# Design review of a minibinder against Hfq

The target was the RNA-binding protein Hfq from Burkholderiaceae.

Target sequence: MQPKQSLPQNEFLNAARKERKRVEVYLVNGVRLTGSIASFDQFVVMLSSPGGGMQTIYKSAISTIQVQTAARQAGSSTRPPARDSRP

Starting binder sequence: SQLAAERAVAPVVQRWTALVQPGSPSSKRRLRRVFRRAMRRYRRNPMARRRLRSVFRLMMRYLSQ

Predicted starting complex, target first:
């Protein structure tokens, strides 16, 4: 079983949701997802995509989640260093 | 195991996610229907039930905003 996420990750997710920030979600299988946080709880994050799609992502499948910056939004495929709190 | 339960119910969670449409009055009703069906289907799998119940509460809370 993977470790539970810490309280700092919950604070990050809640702030990003309230501020309607776009986030990058890197999955443990290497997939990168982008969107805004619609809702989350202890186990899942609901991510809303600009195309109108909704994705429900298990936190256990997330490697890194961070706020998208203008430089990363320009379509870079590289995975920059995370600046958010991680579990 | 929790990871095994997550894998087992992932297709269900994906299907439920498509029902989450803010502003649709039928979204909650449809979500309740599939939730009840899933609770019967997984009656002998406590970890799957716990996972689906958590996701259901999350989706219902979101639709209630």
């Amino acid at each position: 079983m993977q470790p539970k996420q810490s309280l700092p990750q919950n604070e990050f997710l809640n702030a990003a949701r309230k501020e309607r920030k776009r986030v990058e979600v890197y999955l443990v299988n290497g997939v990168r997802l982008t969107g805004s946080i619609a809702s989350f709880d202890q186990f899942v994050v609901m991510l809303s995509s600009p195309g109108g799609g909704m994705q429900t992502i298990y936190k256990s499948a997330i490697s890194t989640i961070q706020v998208q910056t203008a430089a990363r939004q320009a379509g870079s495929s590289t995975r920059p260093p995370a600046r958010d709190s991680r579990p | 195991s929790q990871l095994a339960a997550e894998r087992a119910v992932a297709p269900v969670v994906q299907r439920w996610t498509a029902l989450v449409q803010p502003g649709s009055p039928s979204s909650k009703r449809r979500l309740r229907r599939v939730f009840r069906r899933a609770m019967r289907r997984y009656r002998r799998n406590p970890m799957a039930r716990r996972r689906l119940r958590s996701v259901f509460r999350l989706m219902m809370r979101y639709l209630s905003q």

All structures and binding outcomes described here were predicted computationally, not measured.

## Helices 1 and 3 against the target's strands

The first variant tried E6→I and T17→F in binder helix 1; predicted binding dropped, and the starting design remained the parent sequence. Binder E6 had rested against target Y58 and hydrogen-bonded to S60, while binder T17 had met target M54 and Q55 and hydrogen-bonded to T56. The variant could not be placed reliably. Neither new side chain could make those bonds, a possible reason for the decline.

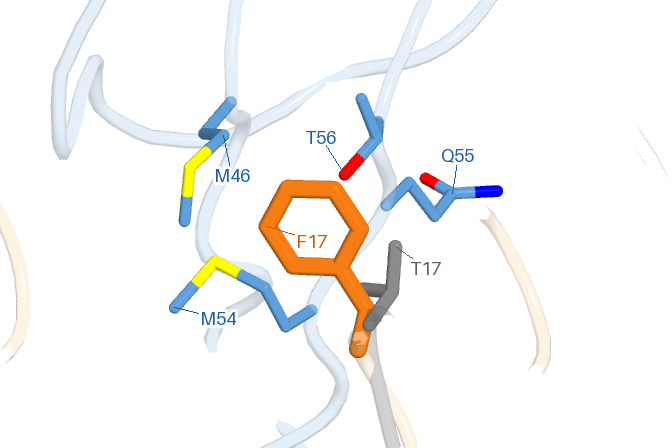
T17→F overlaid on the parent pose, with the old side chain gray, the new one orange, and target M46, M54, Q55 and T56 blue. Each close-up shows one of several predicted models, with close polar atoms joined by dashes; a bond that most other predictions lack is treated as absent in the text.

Next, Q21→E in a binder loop and V55→I in helix 3 were examined. Predicted binding was enhanced, and this became the parent sequence. Position 21 had no stable target contact in either form. V55 had leaned on target V44, whereas I55 only grazed D41 and V44. Elsewhere, binder Q2 gained packing with target F43, and binder V20 with target M54, so the benefit may have come from a shift in seating.

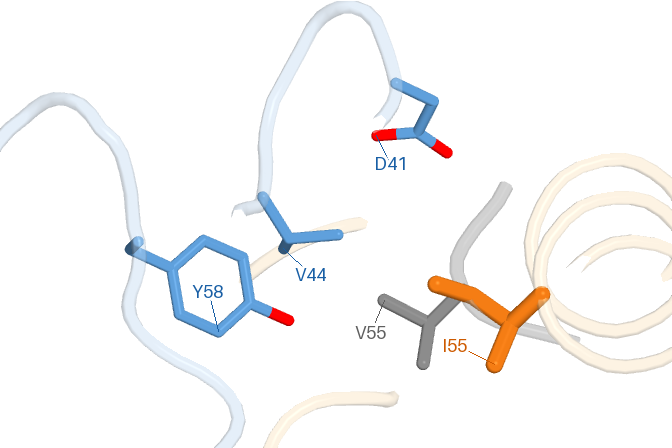
V55→I beside target D41, V44 and Y58.

R51→E, L58→V and Y62→D came together in helix 3 and probably bound far more loosely than the parent sequence. Binder R51 had formed a salt bridge with target D41 and contacted F43; binder L58 had covered target M46, and binder Y62 target A38 and M54. No dependable pose emerged. Adding acids near an acidic target loop while removing nonpolar surface may have been costly.

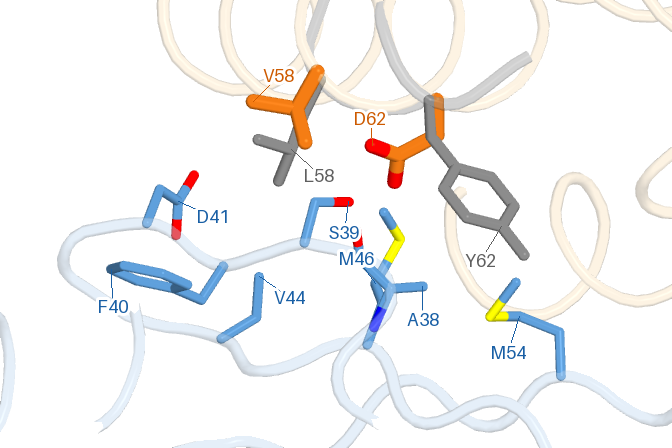
L58→V and Y62→D overlaid on the parent pose near target A38, D41, M46 and M54.

Relative to the parent sequence, E6→Y with V20→R was predicted to bind far worse. Binder E6 had lain against target F43 and Y58, and binder V20 against target M54. The new arrangement was uncertain, but a bulky ring beside two aromatics or a charge beside methionine could each have fitted poorly.

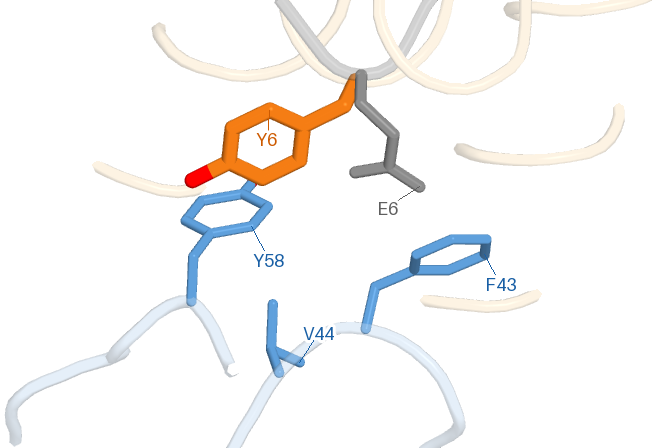
E6→Y overlaid on the parent pose near target F43, V44 and Y58.

## Around target F43, Y58 and M54

Against the target, the form carrying V12→I, V13→I and R51→I was predicted to perform far better than the parent sequence, and it became the new parent. In helix 1, position 12 still lacked a steady contact and position 13 stayed on target T56. Binder I51 gave up the salt bridge to target D41 but kept its contact with F43, whose ring plausibly suited a nonpolar neighbour.

Binder E6 gained a backbone hydrogen bond with target Y58 and a hydrogen bond to S60, and binder R50 settled against target F43. Binder E6, A10 and V20 lost packing with target F43, Y58 and M54, respectively. No single mutation could be credited.

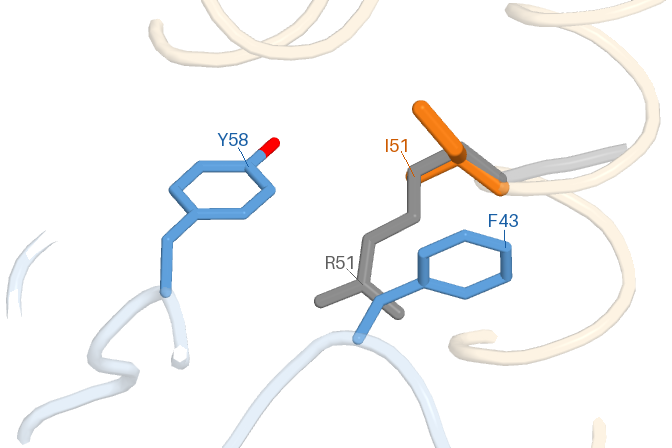
R51→I near target F43 and Y58, with the earlier binder overlaid on the new pose.

The next variant tried E6→Q and Y62→N; modelled binding dropped. Binder Q6 preserved the glutamate's contacts with target Y58 and S60. Binder Y62 had packed against target A38 and M54, but N62 only brushed those residues, S39 and M46. Losing the broad aromatic surface was the more visible explanation, although losing the charge at position 6 may also have mattered.

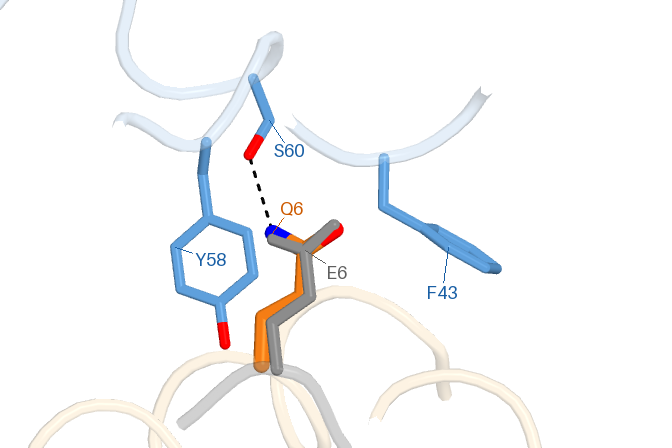
E6→Q beside target F43, Y58 and S60.

Q2→V, T17→Y and Y62→G were examined together, and predicted binding was greatly diminished. Binder Q2 had contacted target F43, while binder T17 and Y62 had both met target M54, with the threonine also bonding to target T56. There was no reliable pose to inspect. Tyrosine may have been too large for position 17, and glycine would have removed packing and could have weakened helix 3.

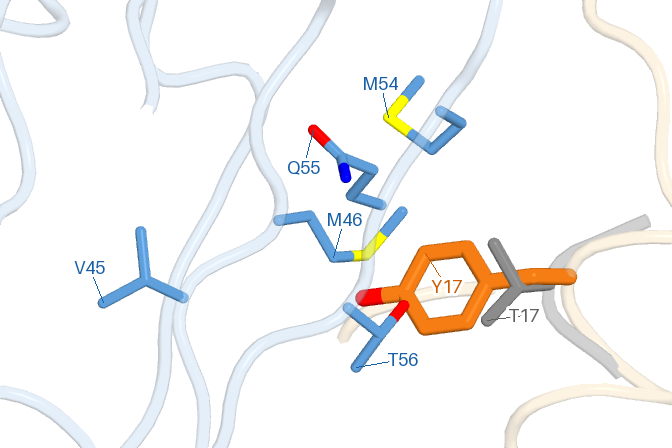
T17→Y overlaid on the parent pose near target M46, M54, Q55 and T56.

The combination of L3→F, I13→V and S54→T was predicted to be looser than the parent sequence. Binder position 3 still skimmed target S60, and position 13 still met target T56. Binder S54 had hydrogen-bonded to target D41 and touched F43; T54 packed against both without that bond. Its extra methyl group may have turned the hydroxyl away, though this mutation was not tested alone.

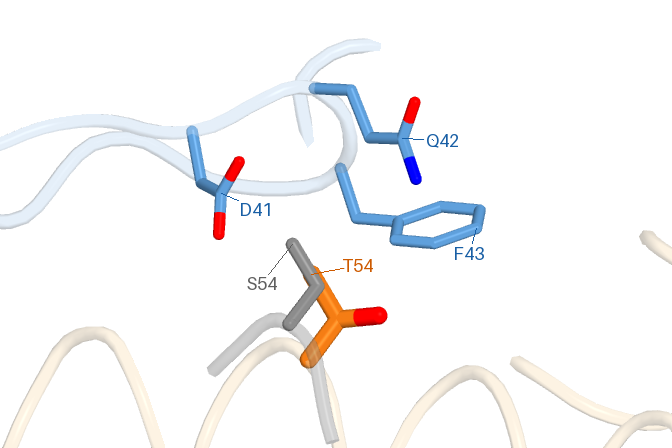
S54→T beside target D41, Q42 and F43.

## Target S60 and the S39–M46 patch

Relative to the parent sequence, L3→T, E6→I and V9→L were expected to bind far worse. Binder T3 lost a faint contact with target S60, while position 9 stayed at the fringe of target Y58. Binder I6 retained the backbone bond and packing with that tyrosine, which binder I13 now also reached, but lost the hydrogen bond to target S60. This suggested that nonpolar contact was a poor substitute for that bond.

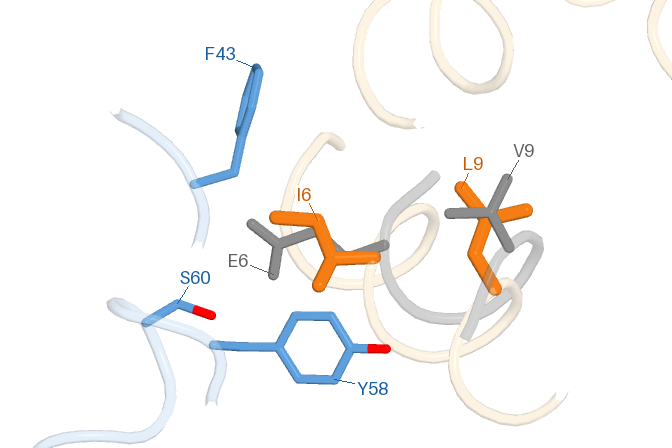
E6→I and V9→L beside target F43, Y58 and S60.

The Q2→F, I51→T and L58→V form performed far worse than the parent sequence in the prediction. Binder F2 maintained contact with target F43, but binder T51 left that ring and only grazed target Y58. Binder V58 kept leucine's contacts with target S39, F40, D41 and M46, adding V44 and a backbone bond to S39. Binder R61 also bonded to the backbone of target F40. Lost packing at position 51 may have outweighed these additions.

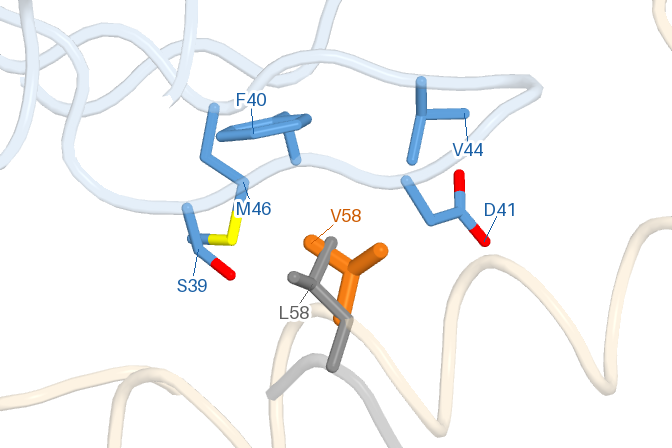
L58→V beside target S39, F40, D41, V44 and M46.

Another variant tried E6→K with L58→V; computed binding fell. Binder K6 kept the interactions with target Y58 and S60, and binder V58 again added target V44 and the backbone bond to S39. Binder I13 gained target Y58, and binder E21 reached target G53 and M54. The contacts did not explain the decline.

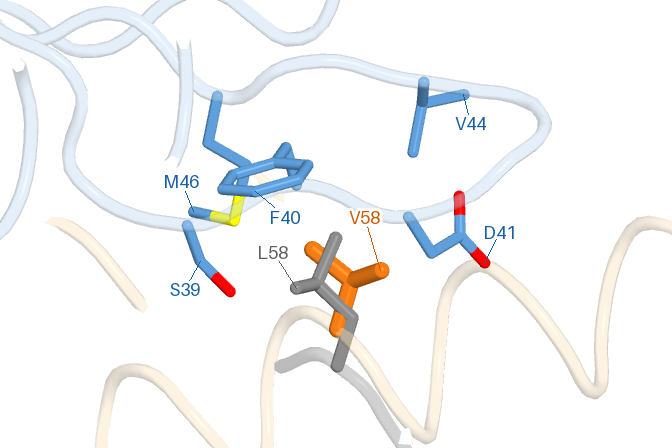
L58→V among target S39, F40, D41, V44 and M46.

When Q2→H and E6→D were examined, predicted binding was sharply diminished. Binder H2 lost the glutamine's packing against target F43. Binder D6 held on to target Y58 but made no hydrogen bond to S60. Because aspartate kept the charge on a shorter side chain, reach may have mattered, alongside the loss at position 2.

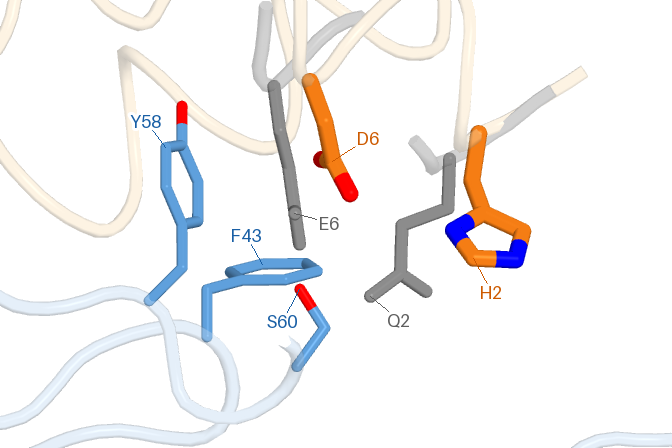
E6→D and Q2→H beside target F43, Y58 and S60.

## Target V44 and its surroundings

V9→D, I55→K and L58→F together were modelled as far looser than the parent sequence. Binder V9 had brushed target Y58, binder I55 had covered target V44 and made a backbone bond with D41, and binder L58 had occupied the adjoining patch. The variant had no trustworthy placement. Two new charges near nonpolar surface, or crowding by phenylalanine, could have been responsible.

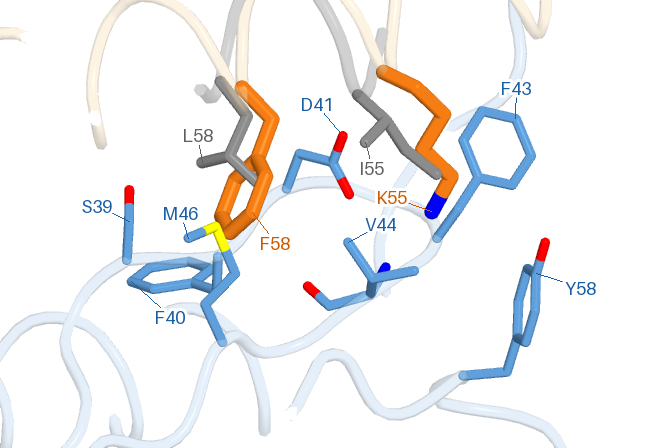
L58→F and I55→K overlaid on the parent pose near target S39, D41, V44 and M46.

Relative to the parent sequence, E6→H with V20→W was predicted to bind much worse. Binder E6 had bonded to target Y58 and S60, while binder V20 had lightly touched target M46 and M54. With the pose unresolved, a poor fit of either rigid ring was only a possible explanation.

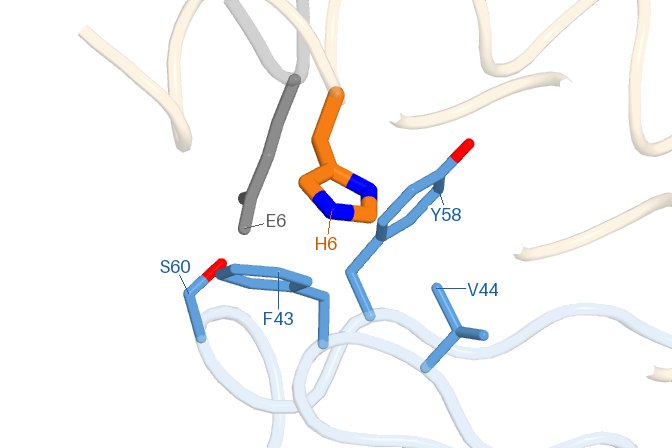
E6→H beside target F43, V44, Y58 and S60.

Against the target, the E6→Q, I51→T and I55→Y form was expected to perform far worse than the parent sequence. No secure pose showed what became of the contacts with target Y58, S60, F43 and V44. Binder Q6 had preserved its bonds in an earlier variant, so suspicion fell more on the polar threonine at 51 and the large tyrosine at 55.

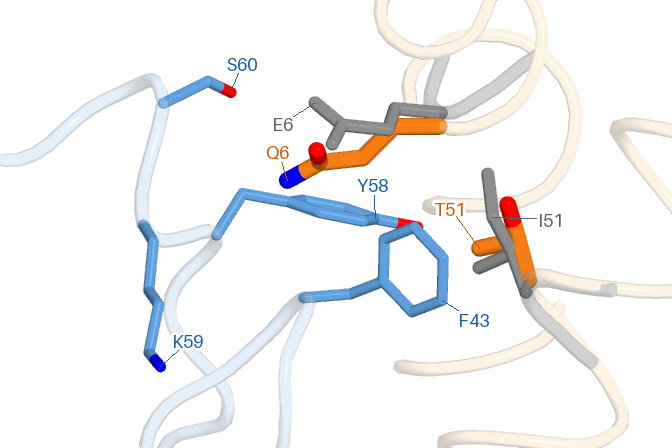
E6→Q and I51→T overlaid on the parent pose near target F43, Y58, K59 and S60.

A further variant tried R50→Y, I51→F and L58→R; modelled binding dropped steeply. Binder R50 and I51 had shared target F43, and binder L58 had spanned target S39, F40, D41 and M46. The complex could not be modelled with confidence. Two added rings may have crowded target F43, and arginine may have replaced leucine's packing poorly despite the nearby aspartate.

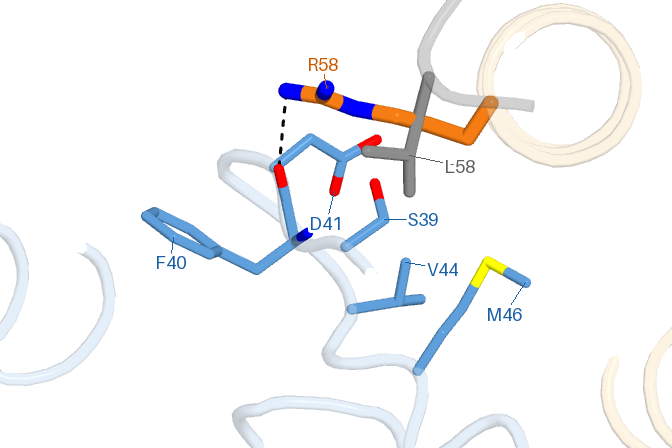
L58→R beside target S39, F40, D41, V44 and M46.

I13→V, L58→F and Y62→T were then examined, and predicted binding was much diminished. Binder I13 had met target T56, binder L58 the patch around target M46, and binder Y62 target A38 and M54. The new contacts were uncertain. Shrinking two side chains while enlarging another may have spoiled the match in shape.

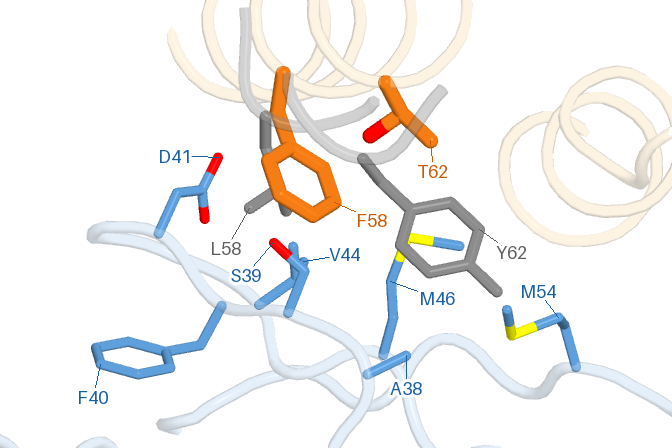
L58→F and Y62→T beside target A38, S39, D41, M46 and M54.

## The interface as a whole

The best design carried Q21→E and V55→I from the second variant and V12→I, V13→I and R51→I from the fifth. It was predicted to bind far better than the start, with a confidently modelled interface.

Final binder sequence: SQLAAERAVAPIIQRWTALVEPGSPSSKRRLRRVFRRAMRRYRRNPMARRILRSIFRLMMRYLSQ

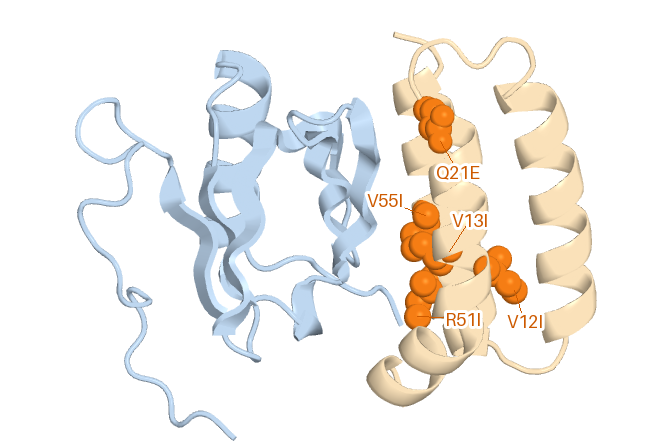
The final complex, with the target pale blue, the binder pale orange and side chains that differ from the start as orange spheres.

On binder helix 1, the predictions favored glutamine at 2 against target F43 and a long polar side chain at 6, preferably glutamate, reaching target Y58 and S60. They also favored isoleucine at 13 and a small hydrogen-bonding threonine at 17, both meeting target T56.

On helix 3, they favored R50 and nonpolar I51 around target F43, serine at 54 bonding to target D41, and isoleucine at 55 over target V44. Binder L58 and M59 supplied nonpolar cover for target M46, and aromatic Y62 did so for target A38 and M54.

The predictions disfavored variants with short, nonpolar or ring-bearing residues at binder position 6, aromatics at 17, threonine or glutamate at 51, lysine or tyrosine at 55, any tested replacement of L58, or smaller residues at 62. Every variant combined mutations, so these preferences remained inferences about individual positions.